# Antibody variants against acyl carrier protein

Target, acyl carrier protein: MSDIADKVKKIVVEHLGVDESKVTPDASFIDDLGADSLDTVELVMAFEEAFSVEIPEDAAEKIATVKDAIDYIEKQKAA

Starting antibody Fv, numbered sequentially along each chain: VH: QVQLVQSGAEVKKPGASVKVSCKAFGYNFDKSYIHWVRQAPGQGLEWVGWIRPHKGRTNYAQKFQGRVTMTRDTSISTAYMELSRLRSDDTAVYYCARAFISRRMLDIWGQGTMVTVSS VL: DIQMTQSPSSVSASVGDRVTIACRASEMVLNFLNWYQQRPGKAPQLLIKAASKLQSGVPSRFSGSGSGTDFTLTINSLQPEDFATYYCQQGLSSTSTFGGGTKLEIK

The two are predicted to dock like this:
Amino acid sequence: MSDIADKVKKIVVEHLGVDESKVTPDASFIDDLGADSLDTVELVMAFEEAFSVEIPEDAAEKIATVKDAIDYIEKQKAA
Amino acid sequence: QVQLVQSGAEVKKPGASVKVSCKAFGYNFDKSYIHWVRQAPGQGLEWVGWIRPHKGRTNYAQKFQGRVTMTRDTSISTAYMELSRLRSDDTAVYYCARAFISRRMLDIWGQGTMVTVSS
Amino acid sequence: DIQMTQSPSSVSASVGDRVTIACRASEMVLNFLNWYQQRPGKAPQLLIKAASKLQSGVPSRFSGSGSGTDFTLTINSLQPEDFATYYCQQGLSSTSTFGGGTKLEIK
Repeated sequence: MSDIADKVKKIVVEHLGVDESKVTPDASFIDDLGADSLDTVELVMAFEEAFSVEIPEDAAEKIATVKDAIDYIEKQKAA
Repeated sequence: QVQLVQSGAEVKKPGASVKVSCKAFGYNFDKSYIHWVRQAPGQGLEWVGWIRPHKGRTNYAQKFQGRVTMTRDTSISTAYMELSRLRSDDTAVYYCARAFISRRMLDIWGQGTMVTVSS
Repeated sequence: DIQMTQSPSSVSASVGDRVTIACRASEMVLNFLNWYQQRPGKAPQLLIKAASKLQSGVPSRFSGSGSGTDFTLTINSLQPEDFATYYCQQGLSSTSTFGGGTKLEIK
């Protein structure tokens, strides 16, 4: 969904303070966008709040890239 | 109980510096952000910046860049804000506030520290 | 920086009235909009988070709505303790910003 992808991108840009052009689907939060482990916890909480979804710890551990976040949220909303 | 306790009121002359402390109780200091927000008499809230006690990362409002320094001492769960080259329009109550885990919302506030700058 | 504009800057109302306060962001902030209440002589207190979620202990007469750029705080059936100044704040950006405040005064 372009709407979900656009919102995920906005959250990542604003929370990590990174250039929008670096926030591609394949970008790794840690390796490519400079997030530390606390930043990734913060991002997951922001996604849960923004999209009204639950991201349990086991699912959160699998969210390493921007695309991973988008795919998870899209799956939750497709219910 | 979760709380933030700030140092006492300060009176300073223009050109001086002030350092306000904020001691945290009742939670994991390293899993939070400490924001600093000031309020001039009769005015609204103005965000100064934050520090993340974990590794000491900071972010300052552009207006204060170059004049503010935020630090912490994790061994005593205390954050500090130092403002240099004070002028009369820096007269304000300075609050510290916690954002737990996430930097998004300020759920616990200190009591405030009045800083008066007068010639 | 994302600028937050509140209106009105002040409002006079009576106990029992319904009051609505507006907050507008200069850019999209999604639902990362918080409201704070500041009673005279006191530190601010978090009132509403995520545009519409009441902080623990906040009475149900308070409600928040909106998303994106336009947000509203509503107080139904004002009580004497509600006469205070209210601030919105965006929590999306790493550089936080507050609205100018709305002072709610007893008529």

Every structure and outcome here is a computed prediction, with nothing measured in the lab.

## The CDR loops and the target's helices

Round 1 combines VH Y33R, VL F32M and VL S93R, and greatly underperforms the start in silico. Originally, VH Y33 and VL S93 hydrogen-bond to target E42 and E14 respectively, while VL F32 rests against target I11, A46, E49 and A50. The variant cannot be placed reliably, so no single edit takes the blame.

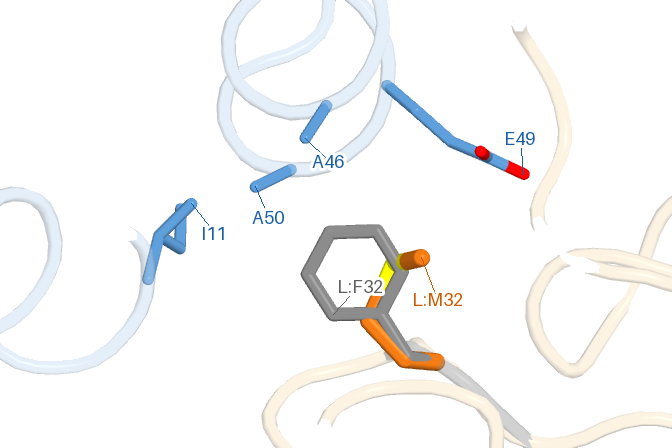
VL F32M laid onto the earlier pose near target I11, A46, E49 and A50, with the old side chain gray, the new orange and target residues blue. Throughout, dashed lines are the polar contacts of just the one model drawn; the text counts only contacts that most of the models share.

Round 2, VH R103Y with VL L30Y, also underperforms by far, leaving the pose uncertain. It removes a CDR-H3 arginine that forms salt bridges with target D39 and E42, and enlarges a CDR-L1 residue lying against target K7 and I11. Lost charge pairing or crowding could be responsible.

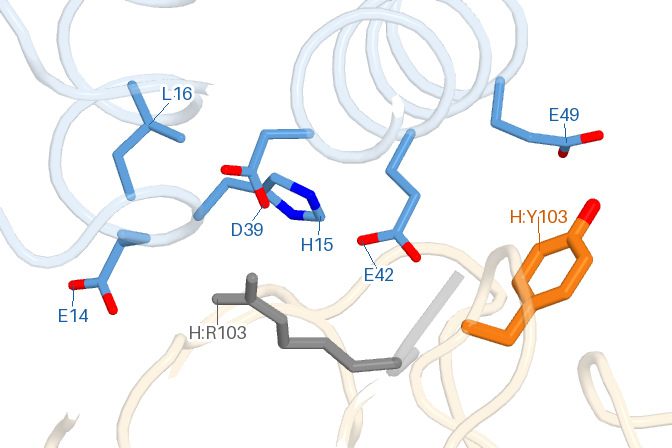
VH R103Y with target H15, D39 and E42.

In round 3, VH S102K, VH R104H and VL E27W underperform heavily. The original CDR-H3 residues touch target E42 and H15, and VL E27 pairs with target K10. Without a dependable structure, the cause stays open.

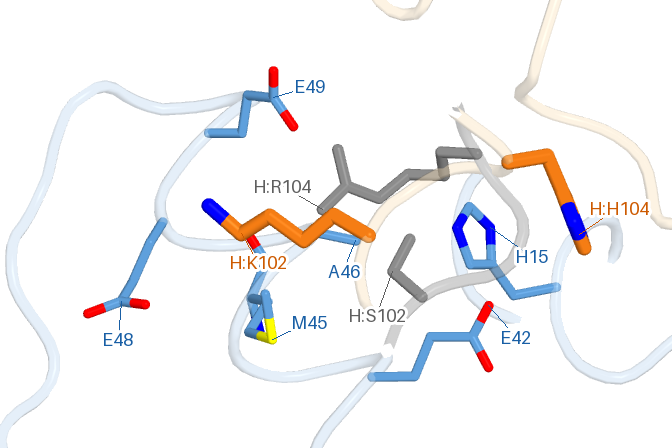
VH R104H and S102K on the earlier pose, near target H15, E42 and M45.

Round 4 brings VH Y33W, VH R103S and VL G91K, and underperforms by a wide margin. Two hydrogen-bond partners of target E42 change at once, and lysine replaces a CDR-L3 glycine that only grazes target H15. Where the new side chains settle is unclear.

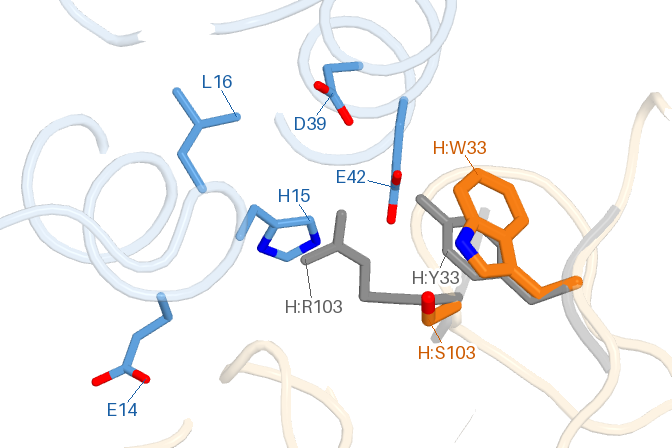
VH R103S and Y33W on the earlier pose, near target H15, D39 and E42.

With VH I101Y, VL G91Y and VL S93K, round 5 greatly underperforms too. VH I101 originally leans on target M45, while the two small CDR-L3 residues sit beside target H15 and E14. Added bulk may fit poorly, though no trustworthy pose shows where.

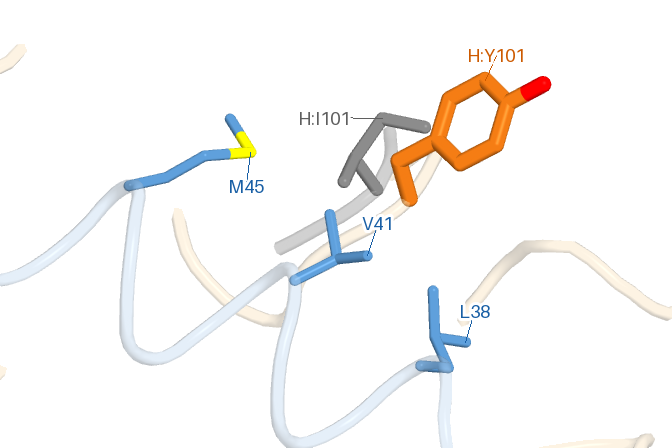
VH I101Y with target L38, V41 and M45.

## CDR-L1 and the surface around target I11

Round 6 makes one edit, VL F32I, and strongly underperforms in silico. The phenylalanine covers a largely nonpolar patch including target I11, A46 and A50, whereas isoleucine yields no reliable complex. Hydrophobicity alone seems insufficient, and the ring's breadth probably matters. That would also fit round 1, which puts methionine here.

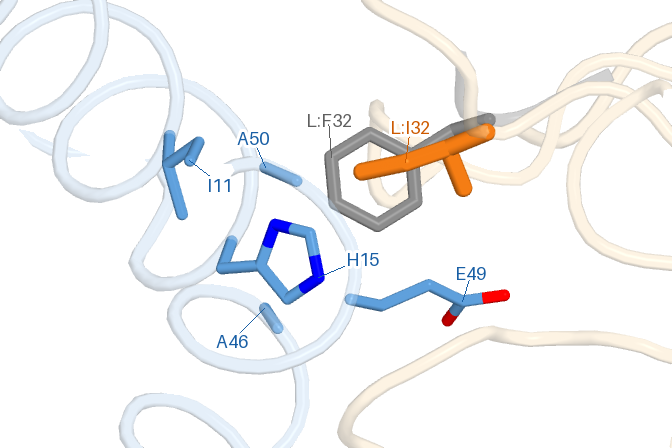
VL F32I on the earlier pose, near target I11, A46, E49 and A50.

Round 7 tests VL L30I, which outperforms the start and becomes the running best. Both isomers touch target K7 and I11. Elsewhere, VL M28 gains contact with target K10, VL S93 nestles against target E14, and VH R52 gains a salt bridge to target E42 as VH R103 loses its backbone hydrogen bond there. Branching closer to the backbone may subtly reseat the antibody.

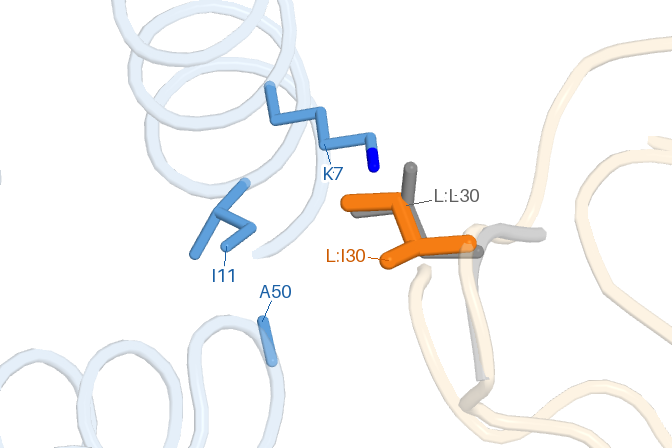
VL L30I with target K7, I11 and A50.

## The loops facing target D36 to E49

Round 8 adds VH Y33N, VH F100L and VL S93K, and greatly underperforms the running best. In a different pose, VH N33 lacks the tyrosine's hydrogen bond to target E42, and VL K93 lies against target E49 instead of E14. VH position 100 makes no lasting contact before or after.

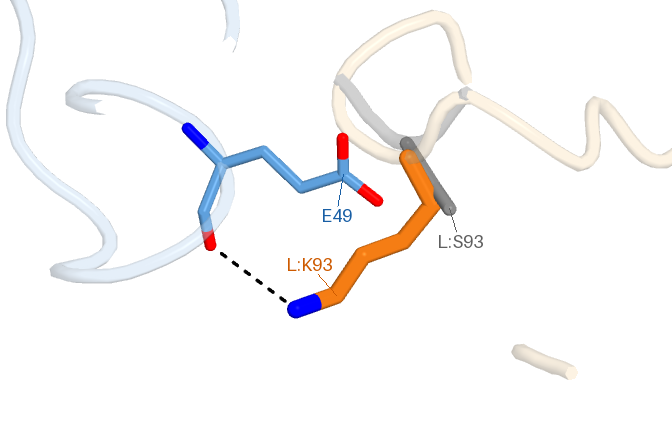
VL S93K near target E49, with the old binder laid onto the new pose.

Round 9 pairs VH S102G with VL A50W and outperforms in silico, so both carry forward. In CDR-H3, serine's packing against target E42, M45 and A46 gives way to a glycine backbone hydrogen bond with E42. In CDR-L2, tryptophan touches target E49 as alanine does. Glycine may let its loop settle closer, but the two effects cannot be separated.

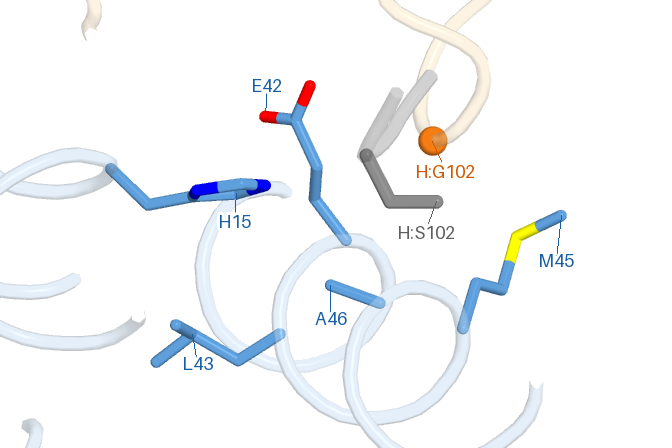
VH S102G with target E42, M45 and A46.

Round 10 combines VH R103Y, VH M105R and the reversion VL W50A. It outperforms the running best and takes its place. VH R103 has no stable contact by this stage, so the tyrosine, which meets target H15, sacrifices no salt bridge of that arginine's. VH R105 pairs with target E49, which methionine does not engage, while VL A50 still touches that glutamate. The new charge pair plausibly helps.

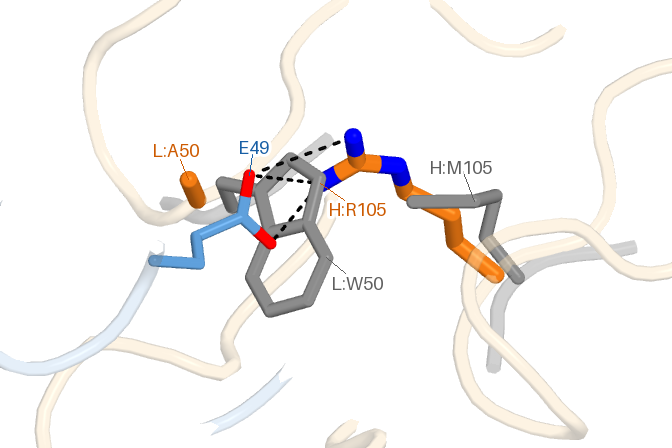
VL W50A and VH M105R with target E49.

In round 11, VH R52L, VL I30T and VL K53R underperform severely, with no credible pose. Leucine cannot replace the CDR-H2 arginine's salt bridges to target D36, D39 and E42, a likely cost. However, VL I30's packing and VL K53's salt bridge to target E49 may also suffer.

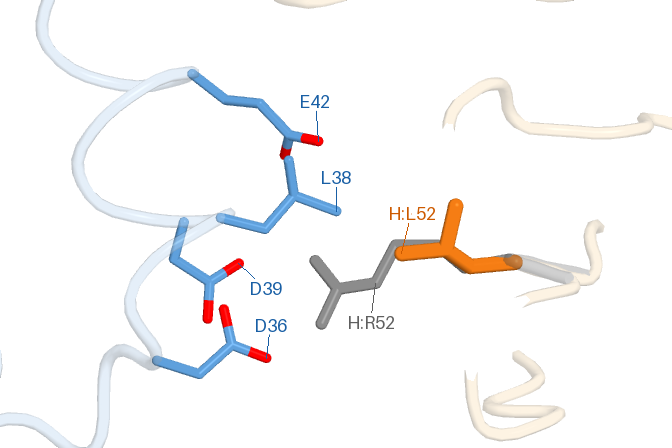
VH R52L on the earlier pose, near target D36, L38, D39 and E42.

## CDR-H3 beside target M45 and H15

Round 12, VH I101Y alone, roughly matches the running best and is not kept. Tyrosine preserves contact with target M45, hydrogen-bonds to its backbone and reaches target E49, without evident benefit. This tolerance suggests the VL edits are the trouble in round 5, although the background differs.

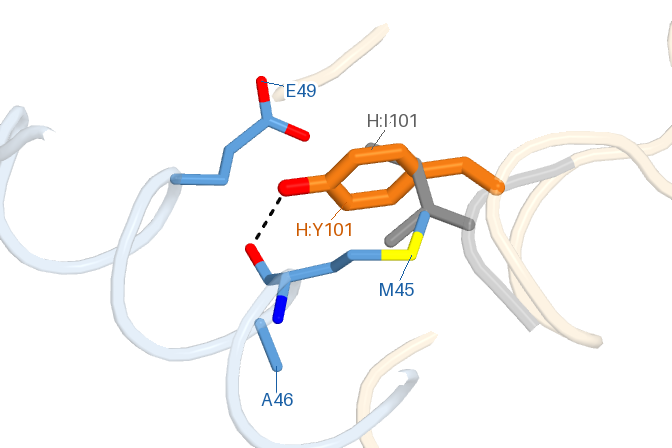
VH I101Y with target M45, A46 and E49.

VH I101L and VH R104K come out about level in round 13 and are also left behind. Leucine still touches target M45, and lysine keeps the hydrogen bond to target H15. These conservative replacements appear to do the same jobs.

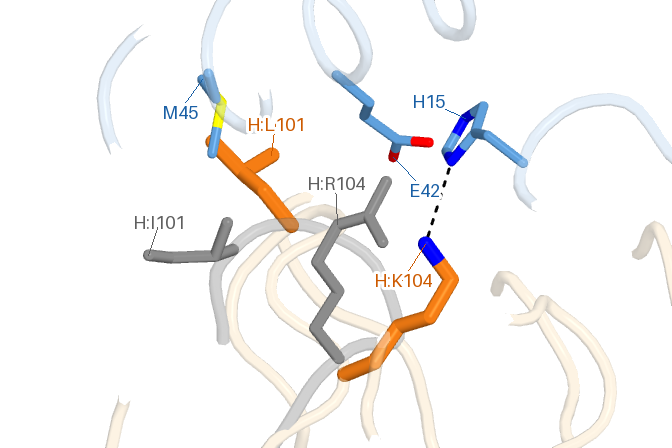
VH I101L and R104K near target H15, E42 and M45, with the old binder laid onto the new pose.

## CDR-L3 and target E14

Round 14 introduces VH Y33F, VL A50P and VL S93V, and greatly underperforms in silico. Removing two hydroxyls removes hydrogen bonds to target E42 and E14, although valine still touches E14. Proline scarcely reaches target E49. The pose shifts and salt bridges to target D36, D39 and K10 break, suggesting that local contacts help align distant ones.

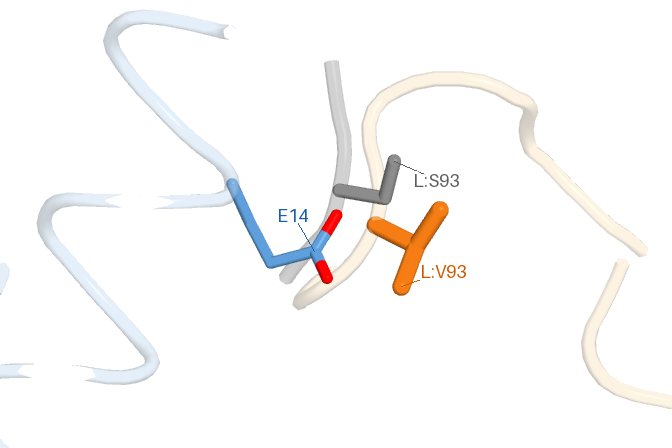
VL S93V with target E14.

Round 15, with VH I101V, VL L92G and VL S94R, underperforms by far and cannot be placed with confidence. Glycine strips away a side chain spanning target K10, I11 and E14. Arginine may disturb VL S94's hydrogen bonds to the target E14 backbone, and valine offers less reach toward target M45. Any of these could contribute.

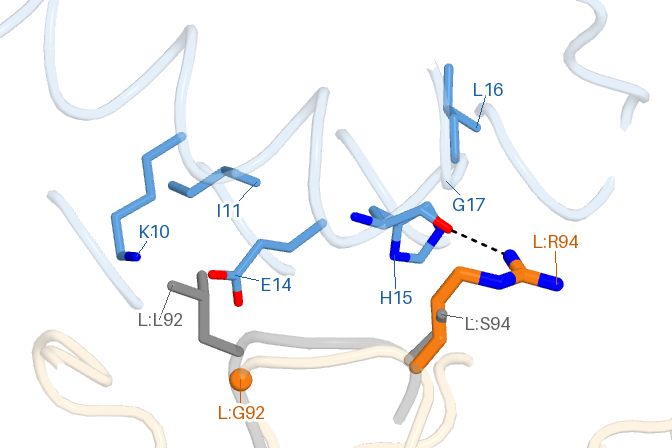
VL S94R and L92G with target K10, I11 and E14.

## The VH loops and the target's acidic residues

In round 16, VH Y33K with VH Y103T underperforms. In CDR-H1, lysine trades tyrosine's hydrogen bond and packing at target E42 for a salt bridge. Threonine loses contact with target H15 and only brushes M45. An added charge pair apparently does not make up for losing both rings.

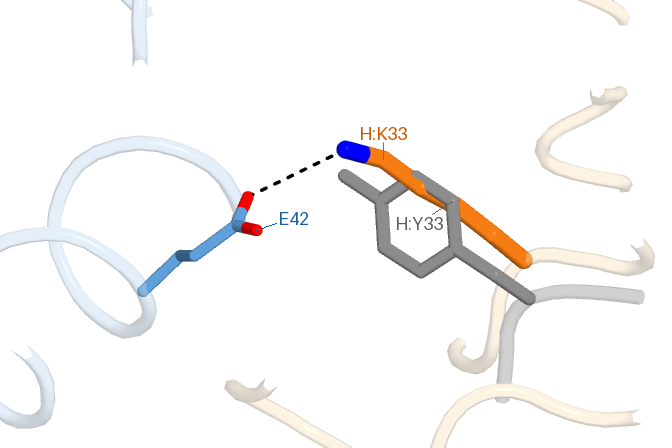
VH Y33K with target E42.

Round 17 makes the lone reversion VH R105M, which underperforms in silico. The salt bridge to target E49 disappears, methionine finds no stable partner, and VH Y103 moves from target H15 to M45 and E49. This isolates the arginine's value and supports its part in round 10.

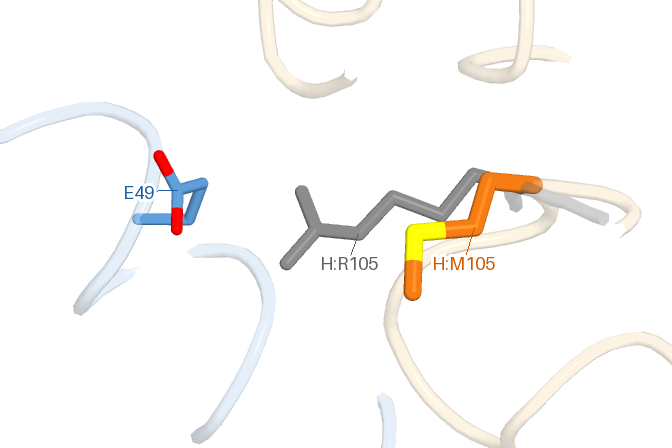
VH R105M with target E49.

Round 18 joins VH R57H to VL A50Y and underperforms as well. The CDR-H2 arginine bridges target D36 and D39, whereas the shorter, mostly neutral histidine hardly reaches D36. Tyrosine keeps contact with target E49, but VH R105 loses its salt bridge there. Either loss could explain the result.

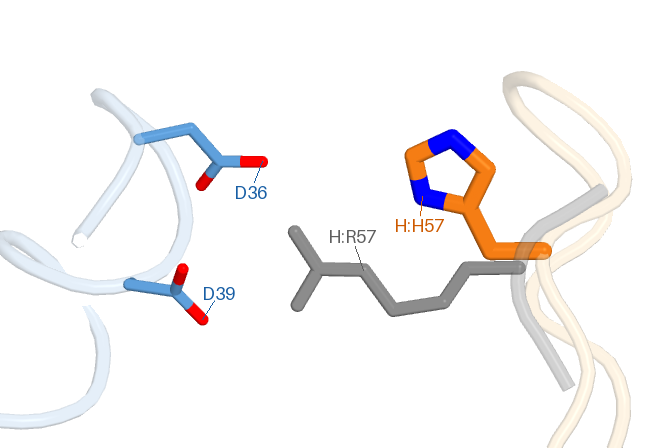
VH R57H with target D36 and D39.

## The whole interface

The overall best is the round 10 design, carrying VL L30I and VH S102G, R103Y and M105R. It greatly outperforms the start in silico, with a confidently predicted interface.

Its sequence: VH: QVQLVQSGAEVKKPGASVKVSCKAFGYNFDKSYIHWVRQAPGQGLEWVGWIRPHKGRTNYAQKFQGRVTMTRDTSISTAYMELSRLRSDDTAVYYCARAFIGYRRLDIWGQGTMVTVSS VL: DIQMTQSPSSVSASVGDRVTIACRASEMVINFLNWYQQRPGKAPQLLIKAASKLQSGVPSRFSGSGSGTDFTLTINSLQPEDFATYYCQQGLSSTSTFGGGTKLEIK

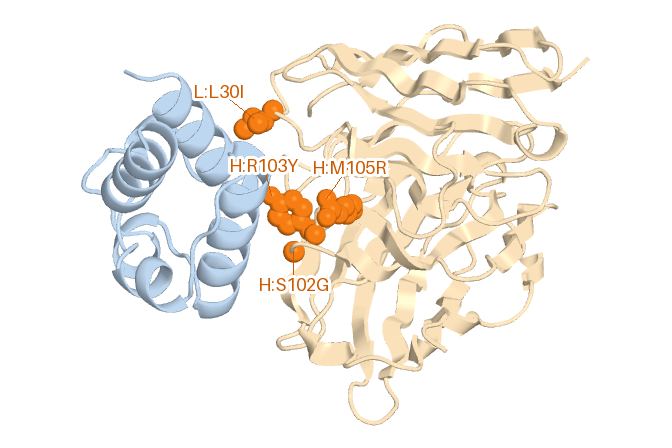
The final complex, with the target pale blue, the binder pale orange and side chains that differ from the start as orange spheres.

The predictions favor long, positive side chains facing the target's acids: VH R52 and R57 at D36 and D39, and VH R105 at E49, the only one of these tested alone. Around target I11, they favor shaped hydrophobic packing from aromatic VL F32, branched VL I30 and probably VL L92.

Combined edits suggest keeping VH Y33 at target E42, VH Y103 at target H15, glycine at VH 102, and small hydrogen-bonding residues at VL 93 and 94 beside target E14. VH 101 is more permissive, accepting isoleucine, leucine or tyrosine against target M45.

The predictions disfavor giving up the VL F32 ring or the arginines at VH 52, 57 and 105. Variants with bulky or positive residues at VL 91, 93 or 94 also fare poorly, so positive charge seems useful on this acidic target only where it fits and reaches a partner.